Interviewer: The target is an HTH gntR-type domain-containing protein from Oceanidesulfovibrio indonesiensis: MAAFRKGATMALERESGLPLWRQVHGILLKEINGGVYRPGERLPSESSLSRRFRVARHTIRRALRSLQEAGVVRTERGRGSIIRDEV

The starting minibinder is: DEETEEEREFWDELDKEVEKEVKKHFGNVSDKQEDEYAEIMDKAVEKGMSIEEVVEAVLKALQ

Predicted structure:
Amino acid sequence: MAAFRKGATMALERESGLPLWRQVHGILLKEINGGVYRPGERLPSESSLSRRFRVARHTIRRALRSLQEAGVVRTERGRGSIIRDEV
Amino acid sequence: DEETEEEREFWDELDKEVEKEVKKHFGNVSDKQEDEYAEIMDKAVEKGMSIEEVVEAVLKALQ
Repeated sequence: MAAFRKGATMALERESGLPLWRQVHGILLKEINGGVYRPGERLPSESSLSRRFRVARHTIRRALRSLQEAGVVRTERGRGSIIRDEV
Repeated sequence: DEETEEEREFWDELDKEVEKEVKKHFGNVSDKQEDEYAEIMDKAVEKGMSIEEVVEAVLKALQ
């Protein structure tokens, strides 16, 4: 009945052919753009994200690196990934 | 939640060494191969393996 399947945007598609780290990047970017995490806030830890997405910690680290390269977050040594201000 | 600076430094060094050795032995690997060795890294670290031992486990699995 429900015309909209909400789980597809929050769940990883392991058989899609799209690398897991790209999917994590996309989900986190969508949440940041949607205001779940605000500029200046710190993202959850690598361990927390690994548990949430049920992927290896290396995969989370790859996704976070990709977000940093895109200018979405900055990495502060010892403090994790901080969401950048748009201005 | 809580991660120590020592834990972050360990993973920084581990990723650096794995990336270096994989490139050295196999060149560029596919994203699917990276997904596979990422799981090997997690399991090996969970078992308490050293960086050298984790690297060896990854290289063996990719052969």

Designer: All structures and binding outcomes here are computed predictions, with nothing measured experimentally.

Interviewer: The first variant is D35->E/A38->L/E39->R/D42->V. What do those binder residues touch, and how does it fare?

Designer: D35 rests on target L20 and A38 on target H58. E39 grazes target A56, while D42 lies against it and hydrogen-bonds to the target's R57 backbone. The variant ranks far worse than the starting design, which remains our template. No reliable pose emerges, perhaps because of crowding at position 38 or loss of that backbone bond.

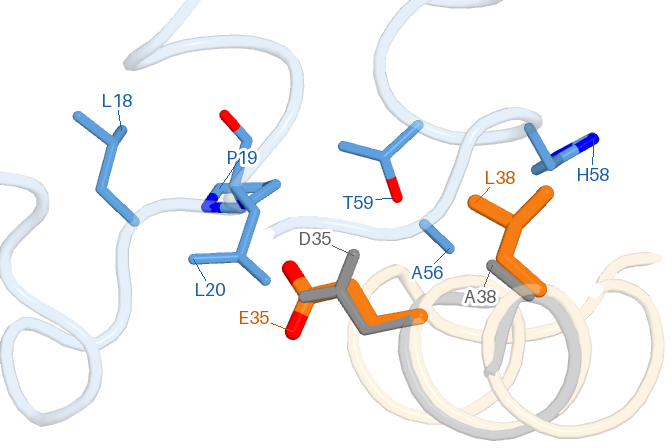
D35->E/A38->L laid onto the template's pose near target L20 and H58, with old side chains gray, new ones orange and target residues blue. Throughout, dashed lines are the polar contacts of just the one model drawn; the text follows the consensus of the predictions, so the two can differ.

Interviewer: What about D1->E/E7->K/R8->Q/D31->R?

Designer: D1 bonds with target S48 and R51, E7 brushes target R57, and R8 and D31 meet target G78 and P19, respectively. This is a much poorer predicted binder, with an uncertain placement. Added positive charge may suit this arginine-rich surface badly.

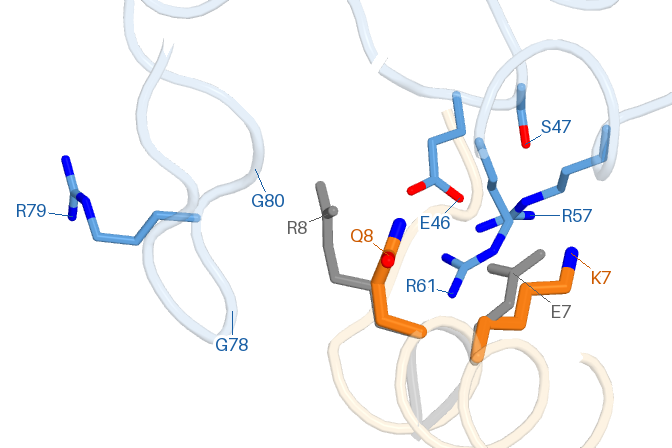
R8->Q/E7->K laid onto the template's pose, with target R57 and G78.

Interviewer: And E3->D/D15->N/Y37->F/E39->I?

Designer: E3 bonds with target S47 and R57, and D15 with target H58 and R61. Y37 leans on that histidine, and E39 skims target A56. The swaps are expected to hurt greatly. The binder sits differently, with N15 reaching target S50 and R57, F37 still on the histidine, and D3 and I39 making no lasting contact. No single swap can be blamed.

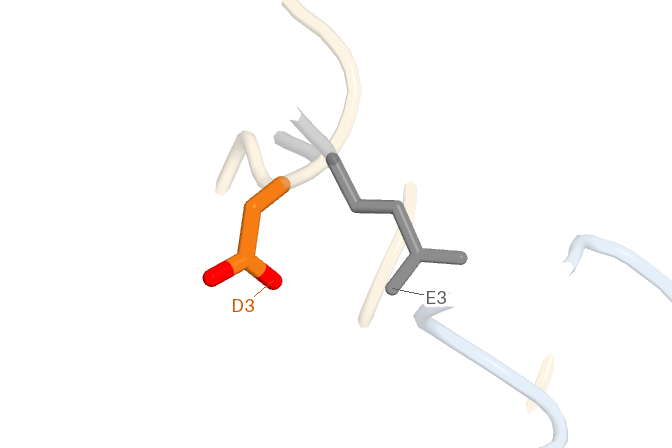
E3->D, with the earlier binder laid onto the variant's pose.

Interviewer: How does W11->Y/D12->E/D35->L do?

Designer: W11 lies against target R57 and R61, D12 forms a salt bridge with the latter, and D35 touches target L20. It ranks far worse and has no dependable pose. Tyrosine may cover the arginines less well than tryptophan's broad ring, though the other swaps could matter too.

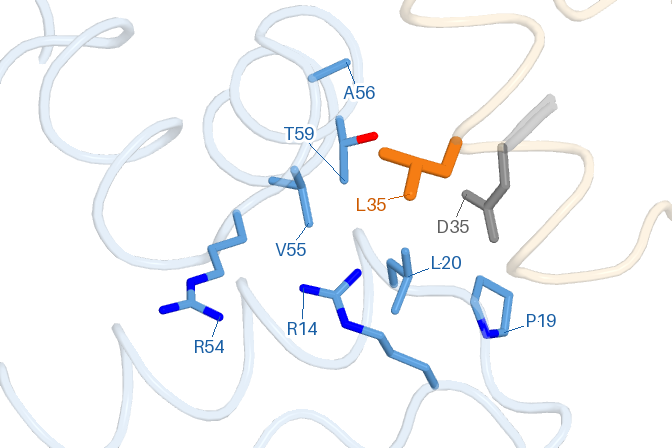
D35->L, with target P19, L20 and A56.

Interviewer: What happens with D15->I alone?

Designer: D15, in the first helix, hydrogen-bonds to target H58 and pairs with the charge of target R61. The swap is expected to help, and this becomes the template. I15 packs against both residues, and binder E19 gains a hydrogen bond to the histidine, although binder E3 loses its bonds to target S47. Nonpolar packing can apparently stand in for the salt bridge here.

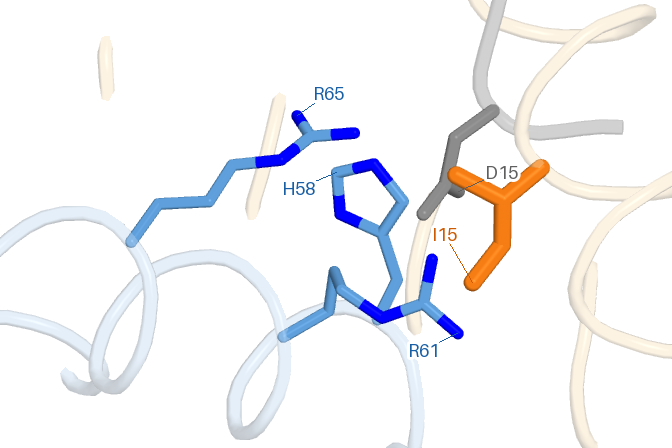
D15->I, with target H58, R61 and R65.

Interviewer: What of E7->Q/E34->Y/E39->K?

Designer: In this template, E7 and E34 form salt bridges with target R57 and R62, respectively, and E39 grazes target V55 and A56. Predicted binding is much poorer, with no clear placement. Removing these acids probably weakens attraction to the basic site.

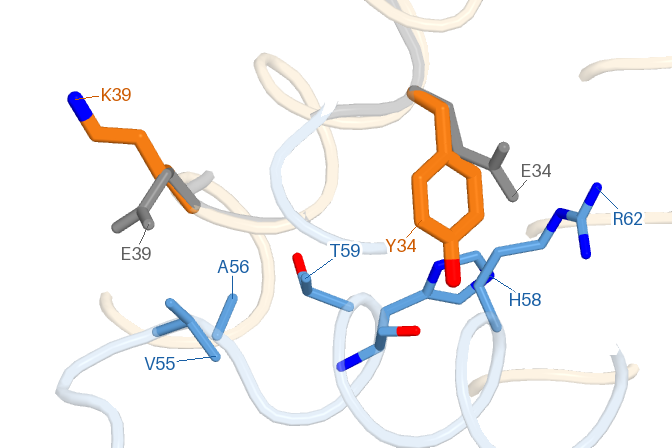
E34->Y/E39->K laid onto the template's pose, with target A56, H58 and R62.

Interviewer: And I15->D/D31->G/D42->Q?

Designer: I15 sits against target H58 and R61, D31 against target P19 and W21, and D42 holds target A56 and the R57 backbone. The variant ranks better and is the new template. D15 regains its hydrogen bond and salt bridge, G31 only brushes the proline, and Q42 keeps the aspartate's contacts. Since position 15 is restored, the gain over the start comes from G31, Q42 or both, though their contacts don't explain it.

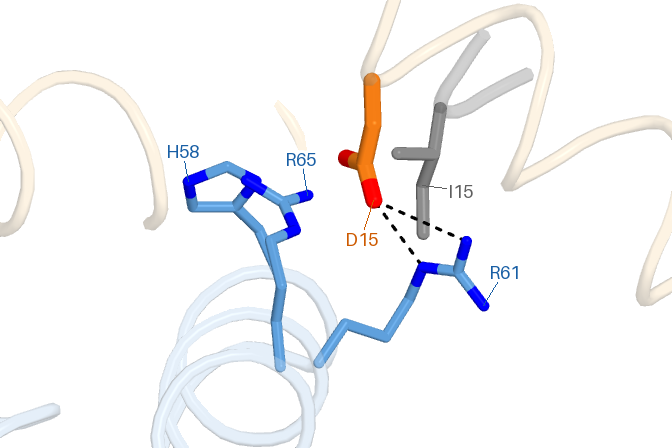
I15->D, with target H58, R61 and R65.

Interviewer: Where does E3->F/Y37->F/E39->D land?

Designer: E3, in the opening loop, bonds to the target's E46 and S47 backbone and pairs with its R57. Y37 touches target H58, while E39 skims target V55 and A56. The result ranks far worse and cannot be placed reliably. One likely reason is that phenylalanine can make none of E3's polar bonds.

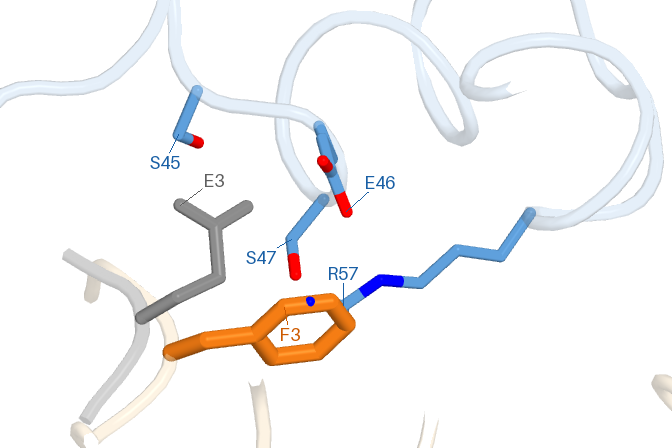
E3->F laid onto the template's pose, with target E46, S47 and R57.

Interviewer: How about D1->Y/W11->E/G31->W?

Designer: D1 bonds with target S45 and R51, W11 spans target R57, H58 and R61, and G31 hardly reaches target P19. Together they are expected to hurt badly. Y1 loses steady contact, although E11 forms salt bridges with target R57 and R61 and W31 meets target G17 and P19. The new charge pairs may not repay the lost ring, especially with E11 near the target's negative E46.

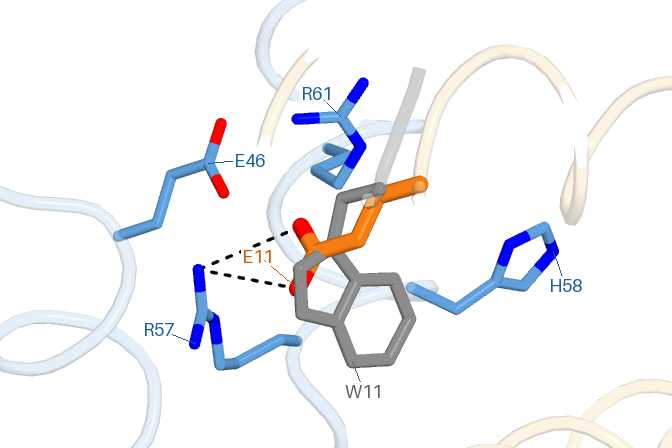
W11->E, with target E46, R57, H58 and R61.

Interviewer: What does D15->E/E19->A/M41->Y do?

Designer: D15 engages target H58 and R61, E19 pairs with target R65, and M41 rests on the histidine. It makes a far poorer predicted binder. E15 keeps its partners and adds target R65, and Y41 hydrogen-bonds to the histidine, but A19 and binder Y37 lose contact. Those losses may outweigh the new bonds.

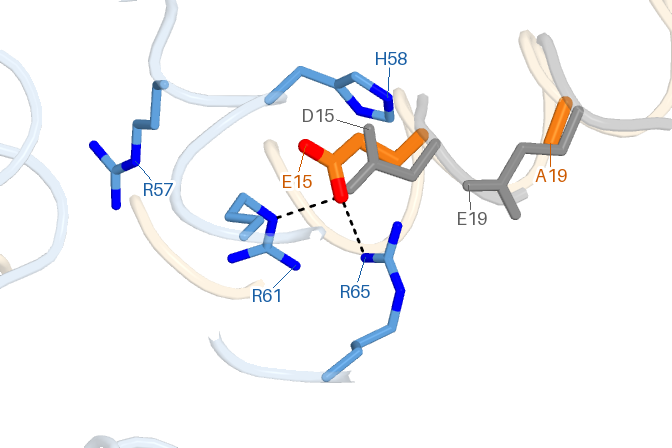
D15->E/E19->A, with target H58, R61 and R65.

Interviewer: And E3->V/D35->Y/A38->I?

Designer: E3 holds target R57 and the E46 and S47 backbone, D35 contacts target P19 and L20, and A38 sits against target H58. This ranks much worse, leaving the pose in doubt. Valine lacks E3's bonding groups, and the bulkier residues may crowd the second helix's contact face.

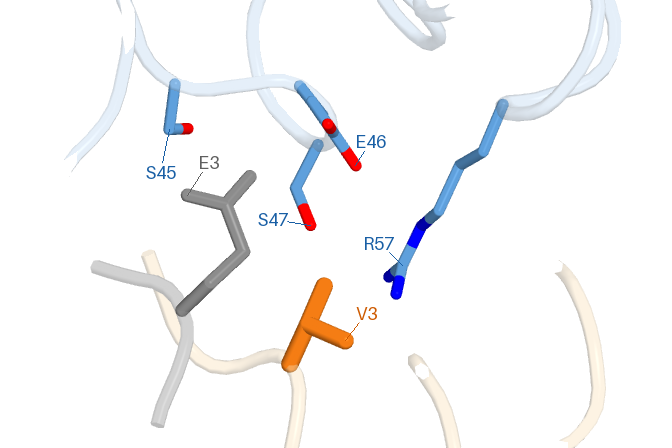
E3->V, with target E46, S47 and R57.

Interviewer: What is the prediction for E3->L/E5->I/A38->G?

Designer: E3 and A38 have those same partners, and E5 lightly touches target G78. The variant ranks worse. L3 only packs against target R57, I5 has no stable contact, and G38 just grazes target A56 and H58. Losing the loop's polar bonds and alanine's methyl group could each contribute.

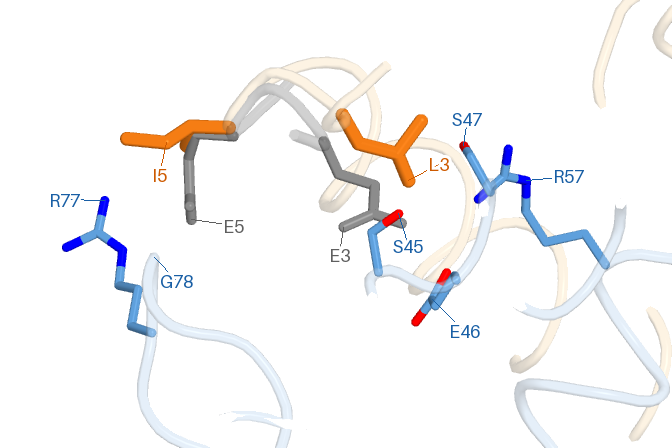
E3->L/E5->I, with target S47, R57 and G78.

Interviewer: And E7->Q by itself?

Designer: E7 now only brushes target R57. The ranking is essentially unchanged, so the template stays. Q7 makes the same glancing contact, suggesting that this charge matters little in this template.

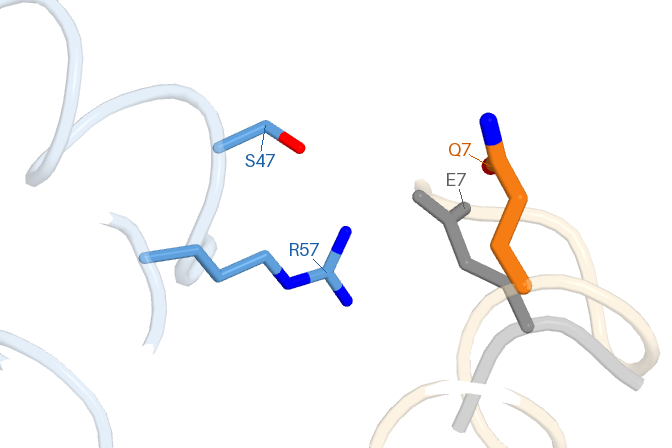
E7->Q, with target S47 and R57.

Interviewer: How does D15->Q/E34->D/A38->Q compare?

Designer: All three touch target H58, while D15 pairs with target R61 and E34 with target R62. The swaps are expected to hurt severely. There is no trustworthy pose, but removing one charge, shortening another side chain and enlarging the alanine could disrupt the fit around the histidine.

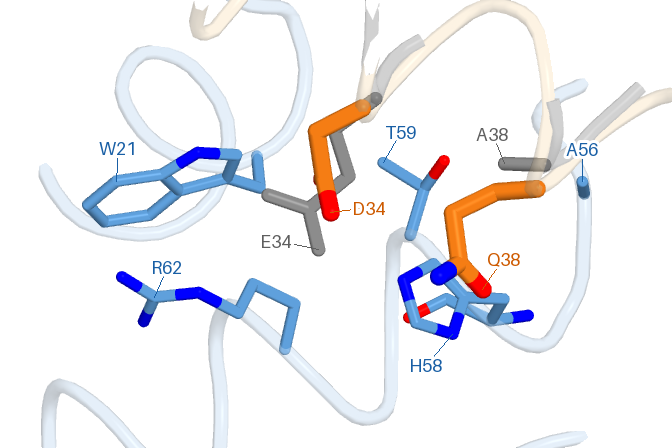
E34->D/A38->Q laid onto the template's pose, with target H58 and R62.

Interviewer: What about E7->A/E9->I/E34->D?

Designer: E7 skims target R57, E9 has no regular partner, and E34 bonds with target H58 and R62. It ranks far worse. A7 and I9 make no lasting contact, and D34 scarcely reaches target W21, H58 and R62. Aspartate seems too short despite its matching charge, although that swap is not isolated.

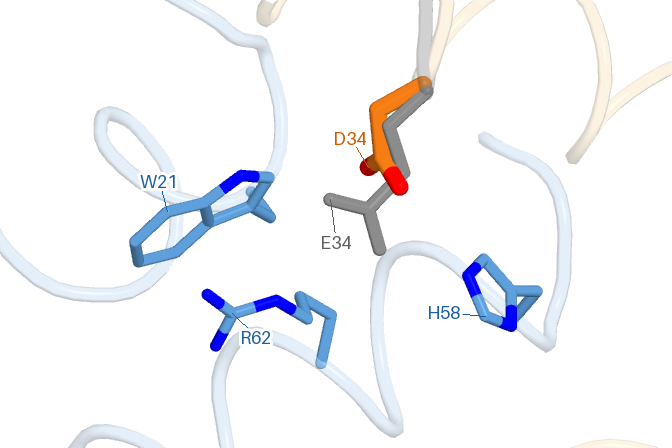
E34->D, with target W21, H58 and R62.

Interviewer: And R8->A/E9->W/E34->Y/D35->I?

Designer: R8 meets target G78, E9 has no steady partner, E34 holds target H58 and R62, and D35 bonds to the target's L20 backbone. This is a much poorer predicted binder, without a settled pose. Losing the acids' bonds at 34 and 35 is a plausible cause.

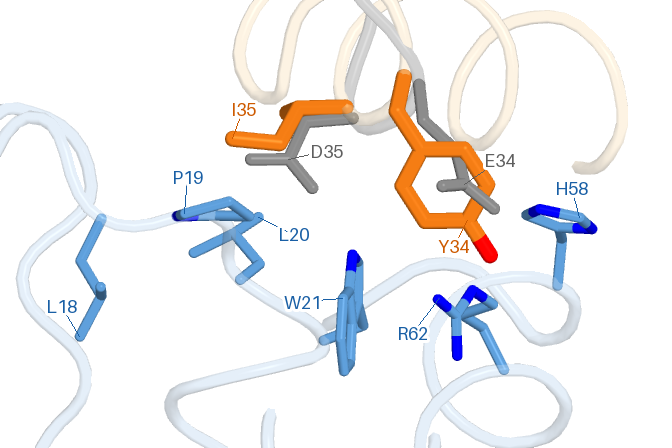
E34->Y/D35->I laid onto the template's pose, with target L20, H58 and R62.

Interviewer: What comes of E5->F/R8->G/Q42->F?

Designer: E5 grazes target G78, R8 rests on it, and Q42 touches target A56 and bonds to the target's R57 backbone. The variant ranks far worse, and its placement is uncertain. Phenylalanine cannot keep that bond, and glycine may loosen the first helix.

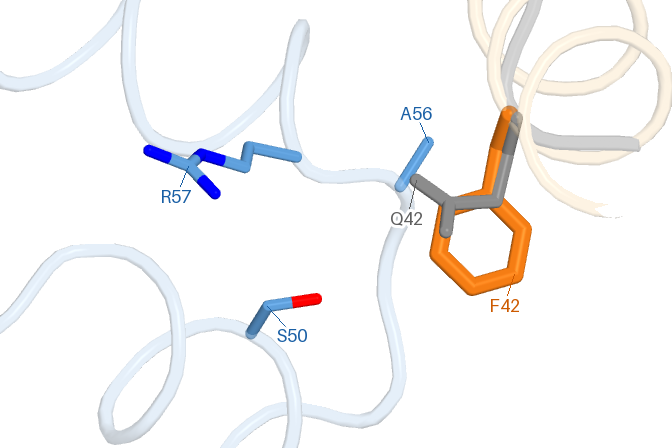
Q42->F laid onto the template's pose, with target S50, A56 and R57.

Interviewer: How about E3->D/D12->N/D35->N/A57->L?

Designer: E3 holds target R57 and the E46 and S47 backbone, D12 pairs with target R61, and D35 contacts target P19 and L20. Binder A57, in the third helix, has no steady target contact. This is a better predicted binder and becomes the template.

D3 keeps the loop's bonds and adds one to the target's S47 side chain. N12 hydrogen-bonds to target R61, N35 to the target's L18 and L20 backbone, and binder K32 gains a backbone bond with target G17. L57 still has no steady contact. The added hydrogen bonds may explain the gain, but D3 also appeared in the much poorer variant with the shifted pose, so its value may depend on the accompanying swaps.

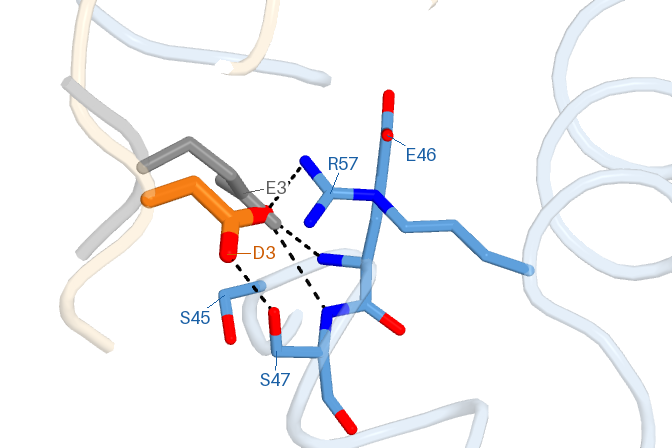
E3->D, with target E46, S47 and R57.

Interviewer: And E7->Q/E34->Y/E39->D/Q42->K?

Designer: E7 and E39 brush target R57 and A56, respectively, E34 bonds with target H58 and R62, and Q42 with the target's R57 backbone. The combination is expected to hurt greatly, and no reliable pose results. Q7 made little difference earlier, so suspicion falls more on losing E34 or placing lysine near an arginine.

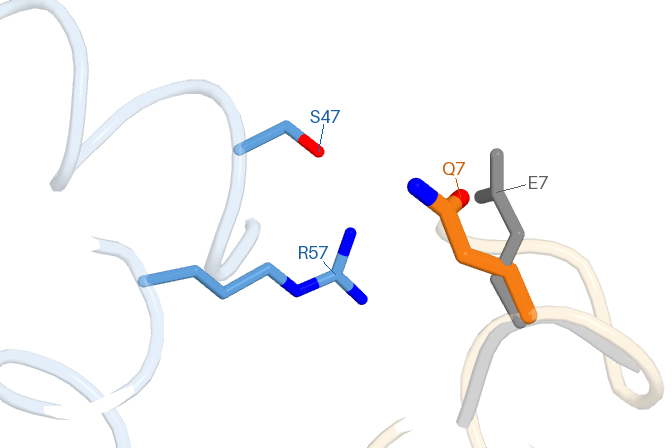
E7->Q laid onto the template's pose, with target S47 and R57.

Interviewer: Which design ranks best overall?

Designer: The one carrying E3->D/D12->N/D31->G/D35->N/D42->Q/A57->L, which ranks far better than the start and has a confidently predicted interface: DEDTEEEREFWNELDKEVEKEVKKHFGNVSGKQENEYAEIMQKAVEKGMSIEEVVELVLKALQ

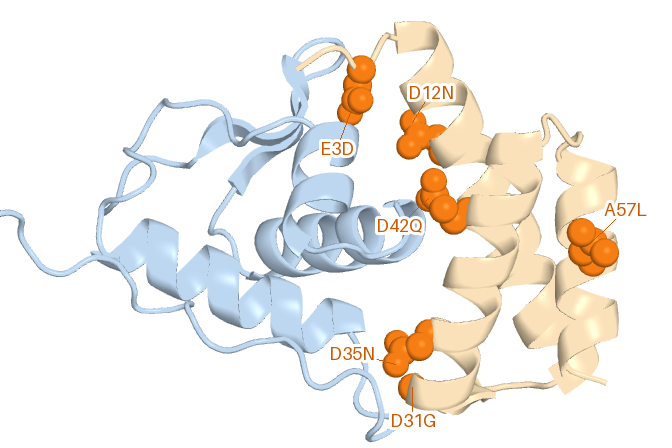
The final complex, with the target pale blue, the binder pale orange and side chains that differ from the start as orange spheres.

Interviewer: What does this target want from a binder?

Designer: The predictions favor acids that reach the target's arginines: binder D3 or E3 for R57, E19 for R65, and the full length of E34 for R62. Beside target R61, binder position 15 accepts aspartate or isoleucine, and W11 supplies a broad ring. Binder Y37, a small A38 and M41 pack around target H58. Polar side chains at binder positions 3, 35 and 42 hold the target's backbone, with neutral amides serving at the last two.

They disfavor hydrophobic residues at 3, aspartate or tyrosine at 34, larger or nonpolar residues at 35, bulk at 38, and added positive charge. These warnings all come from combined swaps, so each position's share remains an inference.